The target is the ubiquitin-like protein ATG12: MAETTEKTEVASPTSAEAGSFPQTSDQRKKIDVLLKGAGDAPIMKKKKWAVDPTKKVSWIIEFIRKYIKCEPHESLFLYVNQSFAPSPDQEMQNLYECFGSDGKLILHYCKTQAWG

The starting nanobody, numbered sequentially along its chain, is: QVQLVESGGGLVQAGGSLRLSCAASESTSRLKAMGWFRQAPGPEREFVATINWRSGGEYYRNSVKGRFTISRDNAKNTVYLQMNNMKPEDTAVYYCAAFLYSPYDPYYLDTYWGQGTQVTVSS

Predicted structure:
């Protein structure tokens, strides 16, 4: 069983089925997202993830839920820099351009609605 | 350090327009982005719009696209939010925010908030 500590779902069509990393555009770069647990959320074994900038916040939330094995009834909240929750339909590119630093974007996740 | 001063809030009829301004107290090379957030009755402050200070890239909450426009005046360290075709659901306290590169941790932004300005849209 391959460990799921790799990148999340590839951002591009996986037309190169040889298992290589697909590139959907020569103009797009992956965003390094640093996921930090807060409150009672489990700490992820792998914290840094290369994410397709076209992915939405909702996709990241679902990725984290699956990775930490959230029960269906549990909520997961995602926060930018312990300051605010981004809109679920916001693209990661937008978050990175406004809130990223030094090639990385820090997001905190928790199971309870919290501010920072 | 950075102080944010909002202005331009008030009462407007549905379909009307308002323009918010927010001036930052200092110009700094650390400024990454400025933007607007709002809080209606309820616990959460929601994203409205941000602008990348260097590139000028603009990002909007989907419910305000086409109605609201964010802009900046770098010379005045000021960000603006032009709000057109306003709806009662836009009623909220609007907060200006500034996001600065941290001098101590390259992966974090320091966040500064204004005091808020009330915007009320009457039907």
């Amino acid at each position: 069983m391959a460990e799921t500590t790799e990148k999340t779902e590839v951002a591009s069509p996986t037309s190169a089925e040889a298992g290589s990393f697909p590139q959907t555009s020569d103009q797009r770069k992956k965003i390094d997202v640093l996921l930090k647990g807060a409150g009672d959320a489990p700490i992820m074994k792998k914290k840094k993830w290369a994410v397709d900038p076209t992915k939405k916040v909702s996709w990241i939330i679902e990725f984290i839920r699956k990775y930490i094995k959230c029960e269906p009834h549990e909520s997961l909240f995602l926060y930018v820099n312990q300051s605010f929750a981004p809109s679920p339909d916001q693209e990661m590119q937008n978050l990175y351009e406004c809130f990223g630093s030094d090639g990385k974007l820090i997001l905190h996740y928790c199971k309870t609605q919290a501010w920072g | 350090q950075v102080q944010l001063v909002e202005s331009g809030g008030g009462l407007v009829q549905a379909g009307g327009s308002l323009r918010l301004s927010c001036a930052a107290s200092e110009s700094t090379s650390r400024l990454k982005a400025m933007g607007w957030f709002r809080q209606a009755p309820g616990p959460e402050r929601e994203f409205v719009a941000t602008i990348n200070w260097r590139s000028g890239g603009e990002y909007y909450r989907n419910s305000v696209k086409g109605r609201f426009t964010i802009s900046r005046d770098n010379a005045k360290n000021t960000v603006y939010l032009q709000m057109n075709n306003m709806k009662p659901e836009d009623t909220a306290v609007y907060y200006c925010a500034a996001f600065l590169y941290s001098p101590y941790d390259p992966y974090y932004l320091d966040t500064y908030w204004g005091q808020g300005t009330q915007v009320t849209v009457s039907s």

All structures and binding effects here are computational predictions, with no experimental measurements behind them.

What does A33P do in the binder's CDR1? The alanine rests against C98, in a helix of the target. The mutation is predicted to improve binding, and this design becomes the running best. Proline leans on the target's F99 instead, while the binder's R61 loses its hydrogen bond to target S87. The ring probably offers the phenylalanine more nonpolar surface, and may also stiffen the loop.

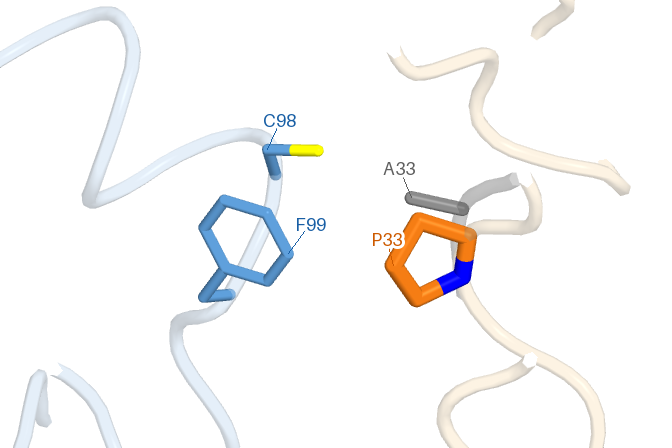
A33P beside target C98 and F99, with the old side chain in gray, the new one in orange and target residues in blue. Each close-up shows one of several predicted models, with close polar atoms joined by dashes; only those that persist from model to model count as bonds in the text.

How does F99R fare in CDR3? The binder's F99 lies against two target phenylalanines, F84 and the target's own F99. Arginine is predicted to impair binding and is not kept. The nanobody adopts a different pose, in which R99 hydrogen bonds to the backbone of target E97 and G100. A charged group likely suits the aromatic patch poorly.

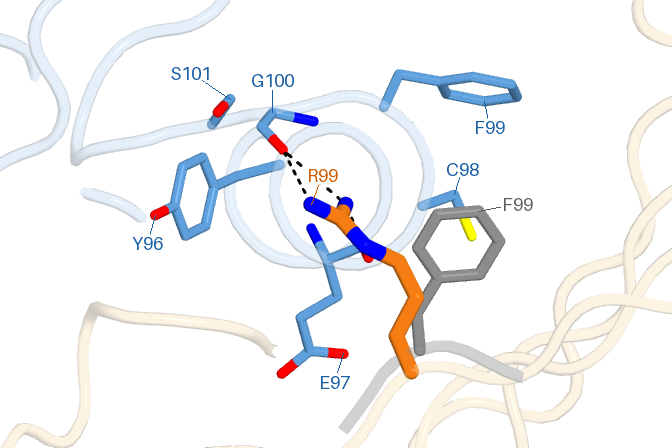
F99R near target residues Y96 through S101, with the old binder laid onto the new pose.

What about P33N together with Y108N? The proline contacts target F99, while Y108, in CDR3, touches target N81 and hydrogen bonds to Q82. The pair is predicted to impair binding, so the running best stands. N33 hydrogen bonds to the backbone of target C98, and the binder's K32 picks up contact with target F99, but N108 only grazes the target. Lost packing may outweigh the new bond, though neither mutation can be blamed individually.

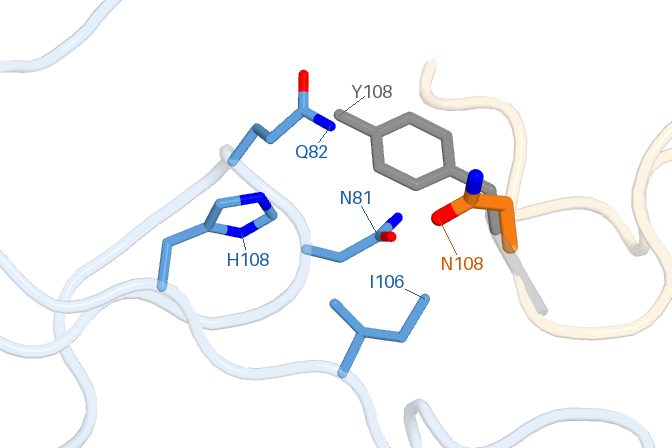
Y108N with target N81, Q82, I106 and H108.

What happens when F99I is combined with L109A? Both CDR3 residues touch the target's F99; the phenylalanine also meets F84, and the leucine's backbone hydrogen bonds to N81. This step is predicted to impair binding severely and is discarded. No reliable pose emerges, leaving no new contacts to inspect. Shrinking both side chains plausibly hollows out a hydrophobic cluster.

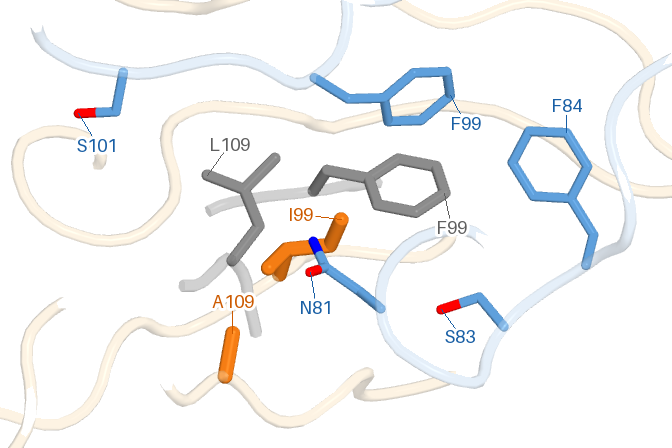
F99I and L109A with target N81, S83, F84, F99 and S101.

How does Y101P play out? This CDR3 tyrosine rests on S101, in a target loop. Proline is predicted to impair binding greatly, and tyrosine stays. The variant cannot be placed on the target with confidence, perhaps because it loses the broad ring or because proline constrains the CDR3 backbone.

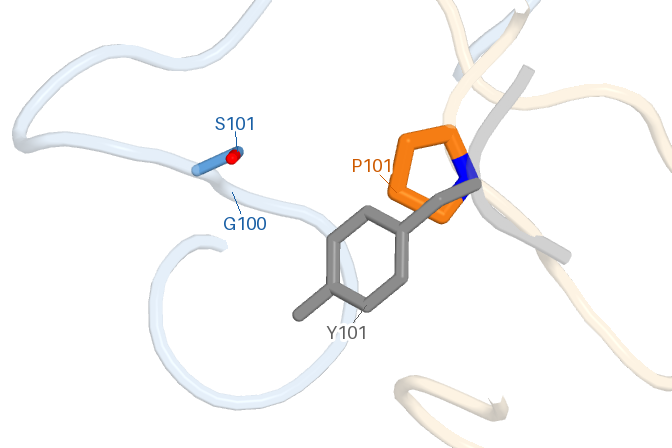
Y101P next to target G100 and S101.

What does L109K do? The binder's leucine meets target F99 with its side chain and N81 with its backbone. Lysine is predicted to impair binding sharply and is dropped. There is no dependable pose. Lysine could in principle make the same backbone bond, so the likelier trouble is a charge where leucine gave the aromatic ring a nonpolar partner.

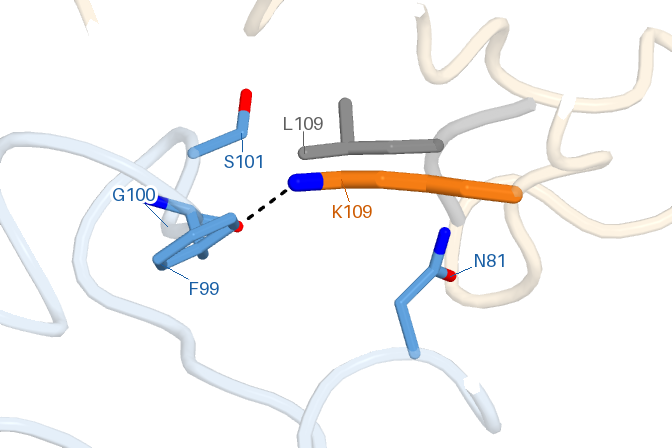
L109K with target N81, F99, G100 and S101.

What comes of pairing P33N with P106R? The binder's P33 touches target F99, while P106, in CDR3, lies against target D102 and hydrogen bonds to S101 through its backbone. Binding is predicted to stay about the same, and the running best is retained. R106 preserves those contacts and adds a salt bridge to D102, and N33 again bonds to the backbone of target C98. However, the binder's N52 loses its bond to target E97, and the binder's F99 leaves F84. The gains and losses may simply cancel.

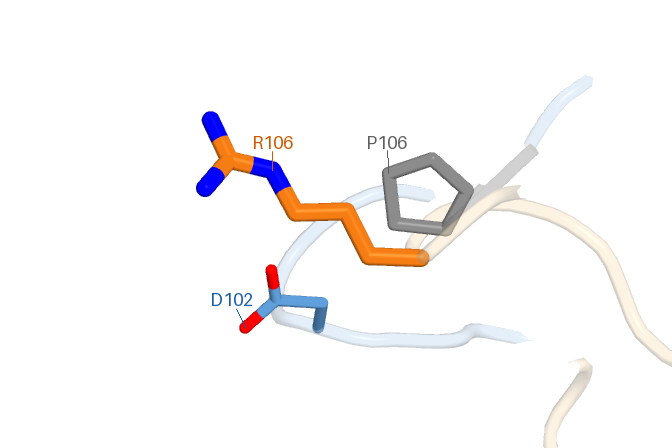
P106R beside target D102.

How about K32Y with P106I? In CDR1, K32 lies along target C98 and hydrogen bonds to the backbone of E97 and G100, while P106 engages target S101 and D102. Together the mutations are predicted to impair binding badly, and neither is kept. The modelled pose is unreliable. Lysine suits the exposed carbonyls at the end of a helix, an arrangement tyrosine may not reproduce, but the isoleucine could also be responsible.

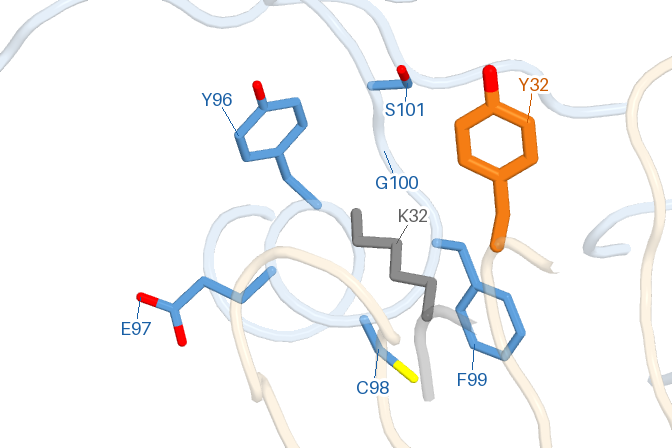
K32Y with target residues Y96 through S101.

What is the effect of Y101N? The binder's tyrosine, as before, sits against target S101. Asparagine is predicted to impair binding by a wide margin, so it is set aside. It does hydrogen bond to S101, and the binder's N52 and Y107 gain contact with target E97 and L34, respectively. But the binder's K32 lets go of target E97 and C98, and its N62 no longer rests on D89. Taken with the proline result, this suggests that the tyrosine helps seat neighboring parts of the binder.

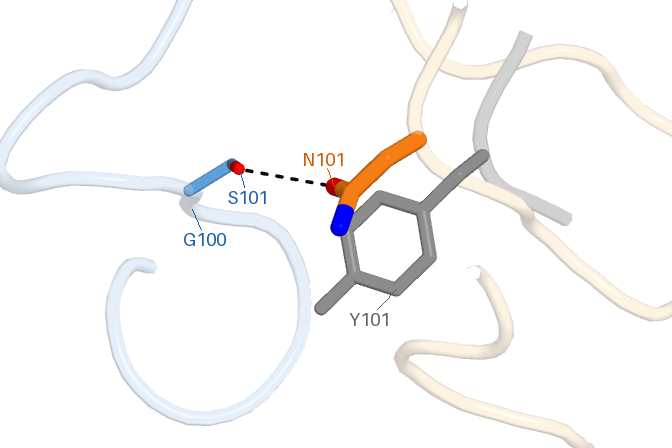
Y101N next to target G100 and S101.

Where does F99M lead? The binder's phenylalanine nestles against target F84 and F99. Methionine is predicted to impair binding heavily and is not adopted. No convincing pose is found. Since methionine is also nonpolar and fairly large, hydrophobicity alone seems insufficient here, and the flat, rigid ring probably matters.

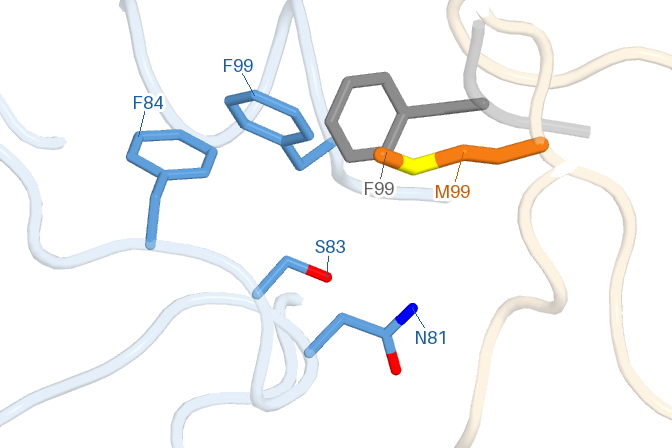
F99M with target N81, S83, F84 and F99.

What if F99Y is made alongside Y108R? The binder's F99 contacts the two target phenylalanines, and its Y108 contacts target N81 and Q82. This combination is predicted to impair binding severely, leaving the running best in place. The pose is too uncertain to read. Tyrosine's hydroxyl may be unwelcome in the aromatic patch, although its effect cannot be separated from that of the arginine.

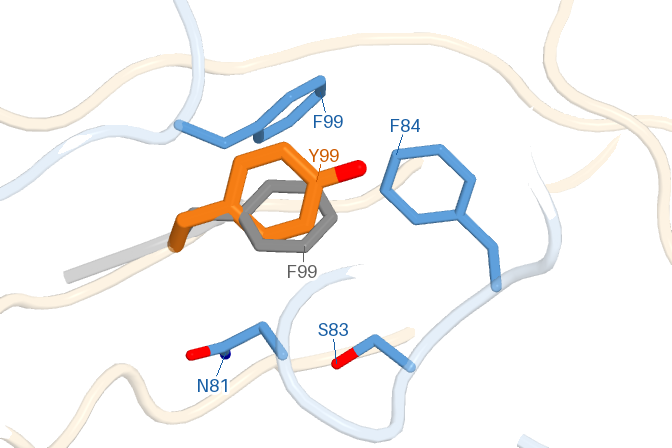
F99Y with target N81, S83, F84 and F99, the variant laid onto the earlier design's pose.

How does CDR2 respond to N52Y and Y59V? N52 hydrogen bonds to the backbone of target E97, while Y59 lies across N94, E97 and C98 and also hydrogen bonds to E97. The two are predicted to impair binding greatly and are discarded. No trustworthy pose results. Valine is probably too short to cover the helix, and a bulky ring at binder position 52 might add crowding.

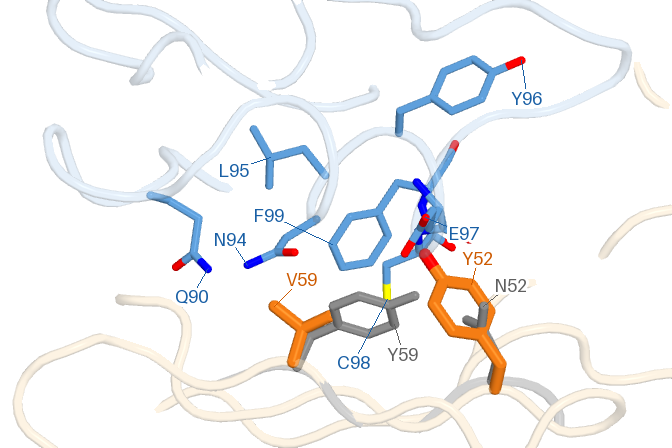
Y59V and N52Y with target Q90 and N94 through F99, the variant laid onto the earlier design's pose.

What about N52L with T111S? The binder's N52 bonds to the backbone of target E97, and T111, in CDR3, hydrogen bonds to target N81 and S83. This step is predicted to improve binding, and both mutations join A33P in the running best. Yet L52 only brushes target E97 and C98, and S111 hardly reaches N81. The contacts do not explain the gain, though the old hydrogen bonds appear dispensable.

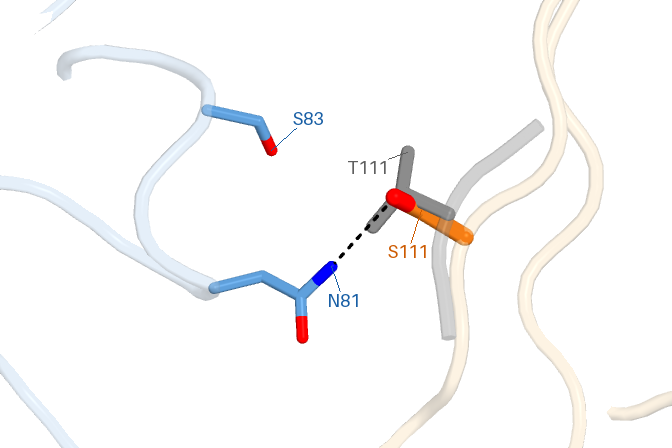
T111S with target N81 and S83.

What follows from Y59F plus Y101T? The binder's Y59 covers the target helix and hydrogen bonds to E97, and its Y101 rests on target S101. The pair is predicted to impair binding drastically, so both tyrosines remain. The complex cannot be modelled with confidence. Phenylalanine lacks the hydroxyl for bonding to E97, but the other replacements of Y101 were very damaging alone, so threonine could account for the whole loss.

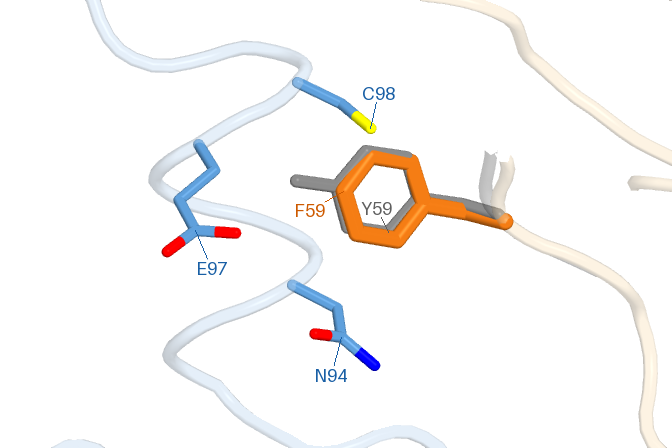
Y59F with target N94, E97 and C98, the variant laid onto the earlier design's pose.

What do Y107I and Y108T do to CDR3? In the running best, Y107 touches target D102, K104 and I106, and Y108 also touches I106. These mutations are predicted to improve binding, and both are carried forward. I107 stays against K104 and I106, while T108 makes only glancing contact. The binder's E44 and L109 gain contact with target Y79 and S101, respectively, and its P43 leaves Q113. Smaller side chains may let the nanobody settle more snugly, with isoleucine suiting the nonpolar surface of this strand, but the credit belongs to the pair.

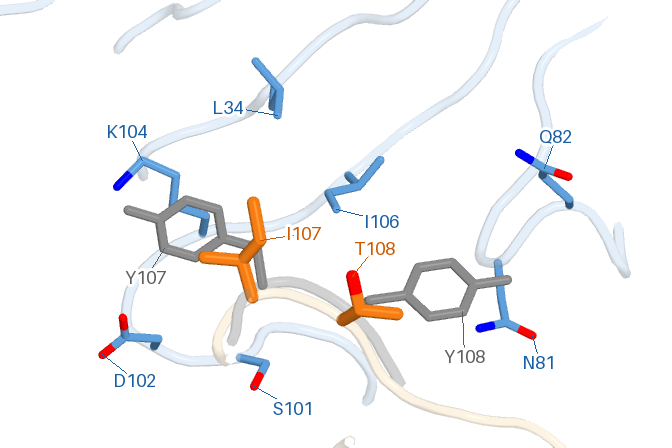
Y107I and Y108T with target L34, N81, Q82, S101, D102, K104 and I106.

How do P33F and F99L fare together? The binder's P33 meets target F99, and the binder's F99 now touches target N81, F84 and F99. They are predicted to impair binding severely and are not kept. No credible pose is obtained. A large ring may not fit where proline sat, and leucine, like methionine, may be a poor substitute for the flat phenylalanine.

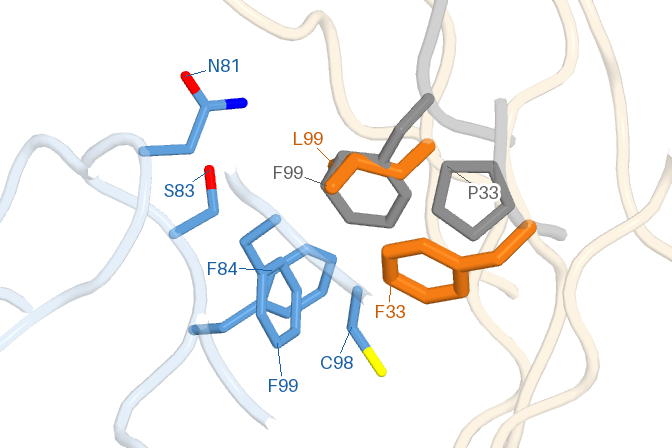
F99L and P33F with target N81, S83, F84, C98 and F99.

The best design overall carries A33P, N52L, Y107I, Y108T and T111S. It has a confidently modelled interface and is predicted to bind far better than the starting nanobody. Its sequence is: QVQLVESGGGLVQAGGSLRLSCAASESTSRLKPMGWFRQAPGPEREFVATILWRSGGEYYRNSVKGRFTISRDNAKNTVYLQMNNMKPEDTAVYYCAAFLYSPYDPITLDSYWGQGTQVTVSS

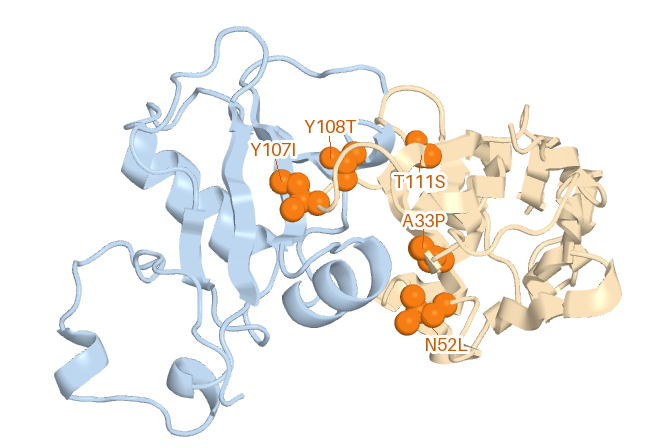
The whole final complex, with the target in pale blue, the binder in pale orange and side chains that differ from the start as orange spheres.

So what does ATG12 want from a binder? The predictions favor a close nonpolar fit around the target's F84 and F99, supplied by the binder's F99, L109 and P33 together with framework residues F37 and F47. Binder position 99 seems to need phenylalanine specifically, and position 33 does better with proline than with alanine.

Around that core, the predictions favor keeping the binder's Y101 against target S101. They also support K32 at the end of the target helix and Y59 along it, although those two were changed only in pairs. In the final model, the binder's P106 and L109 add backbone hydrogen bonds to target S101 and N81, and its E44 and N62 bond to target Q113 and D89. There is more freedom at binder positions 52, 107, 108 and 111, where leucine with serine, and isoleucine with threonine, are favored as pairs.

The predictions argue against putting a charge at binder position 99 or 109, or giving up the rings at 99 and 101. They also caution against trading packing for polar contacts, since the variants that did so brought no predicted gain in binding.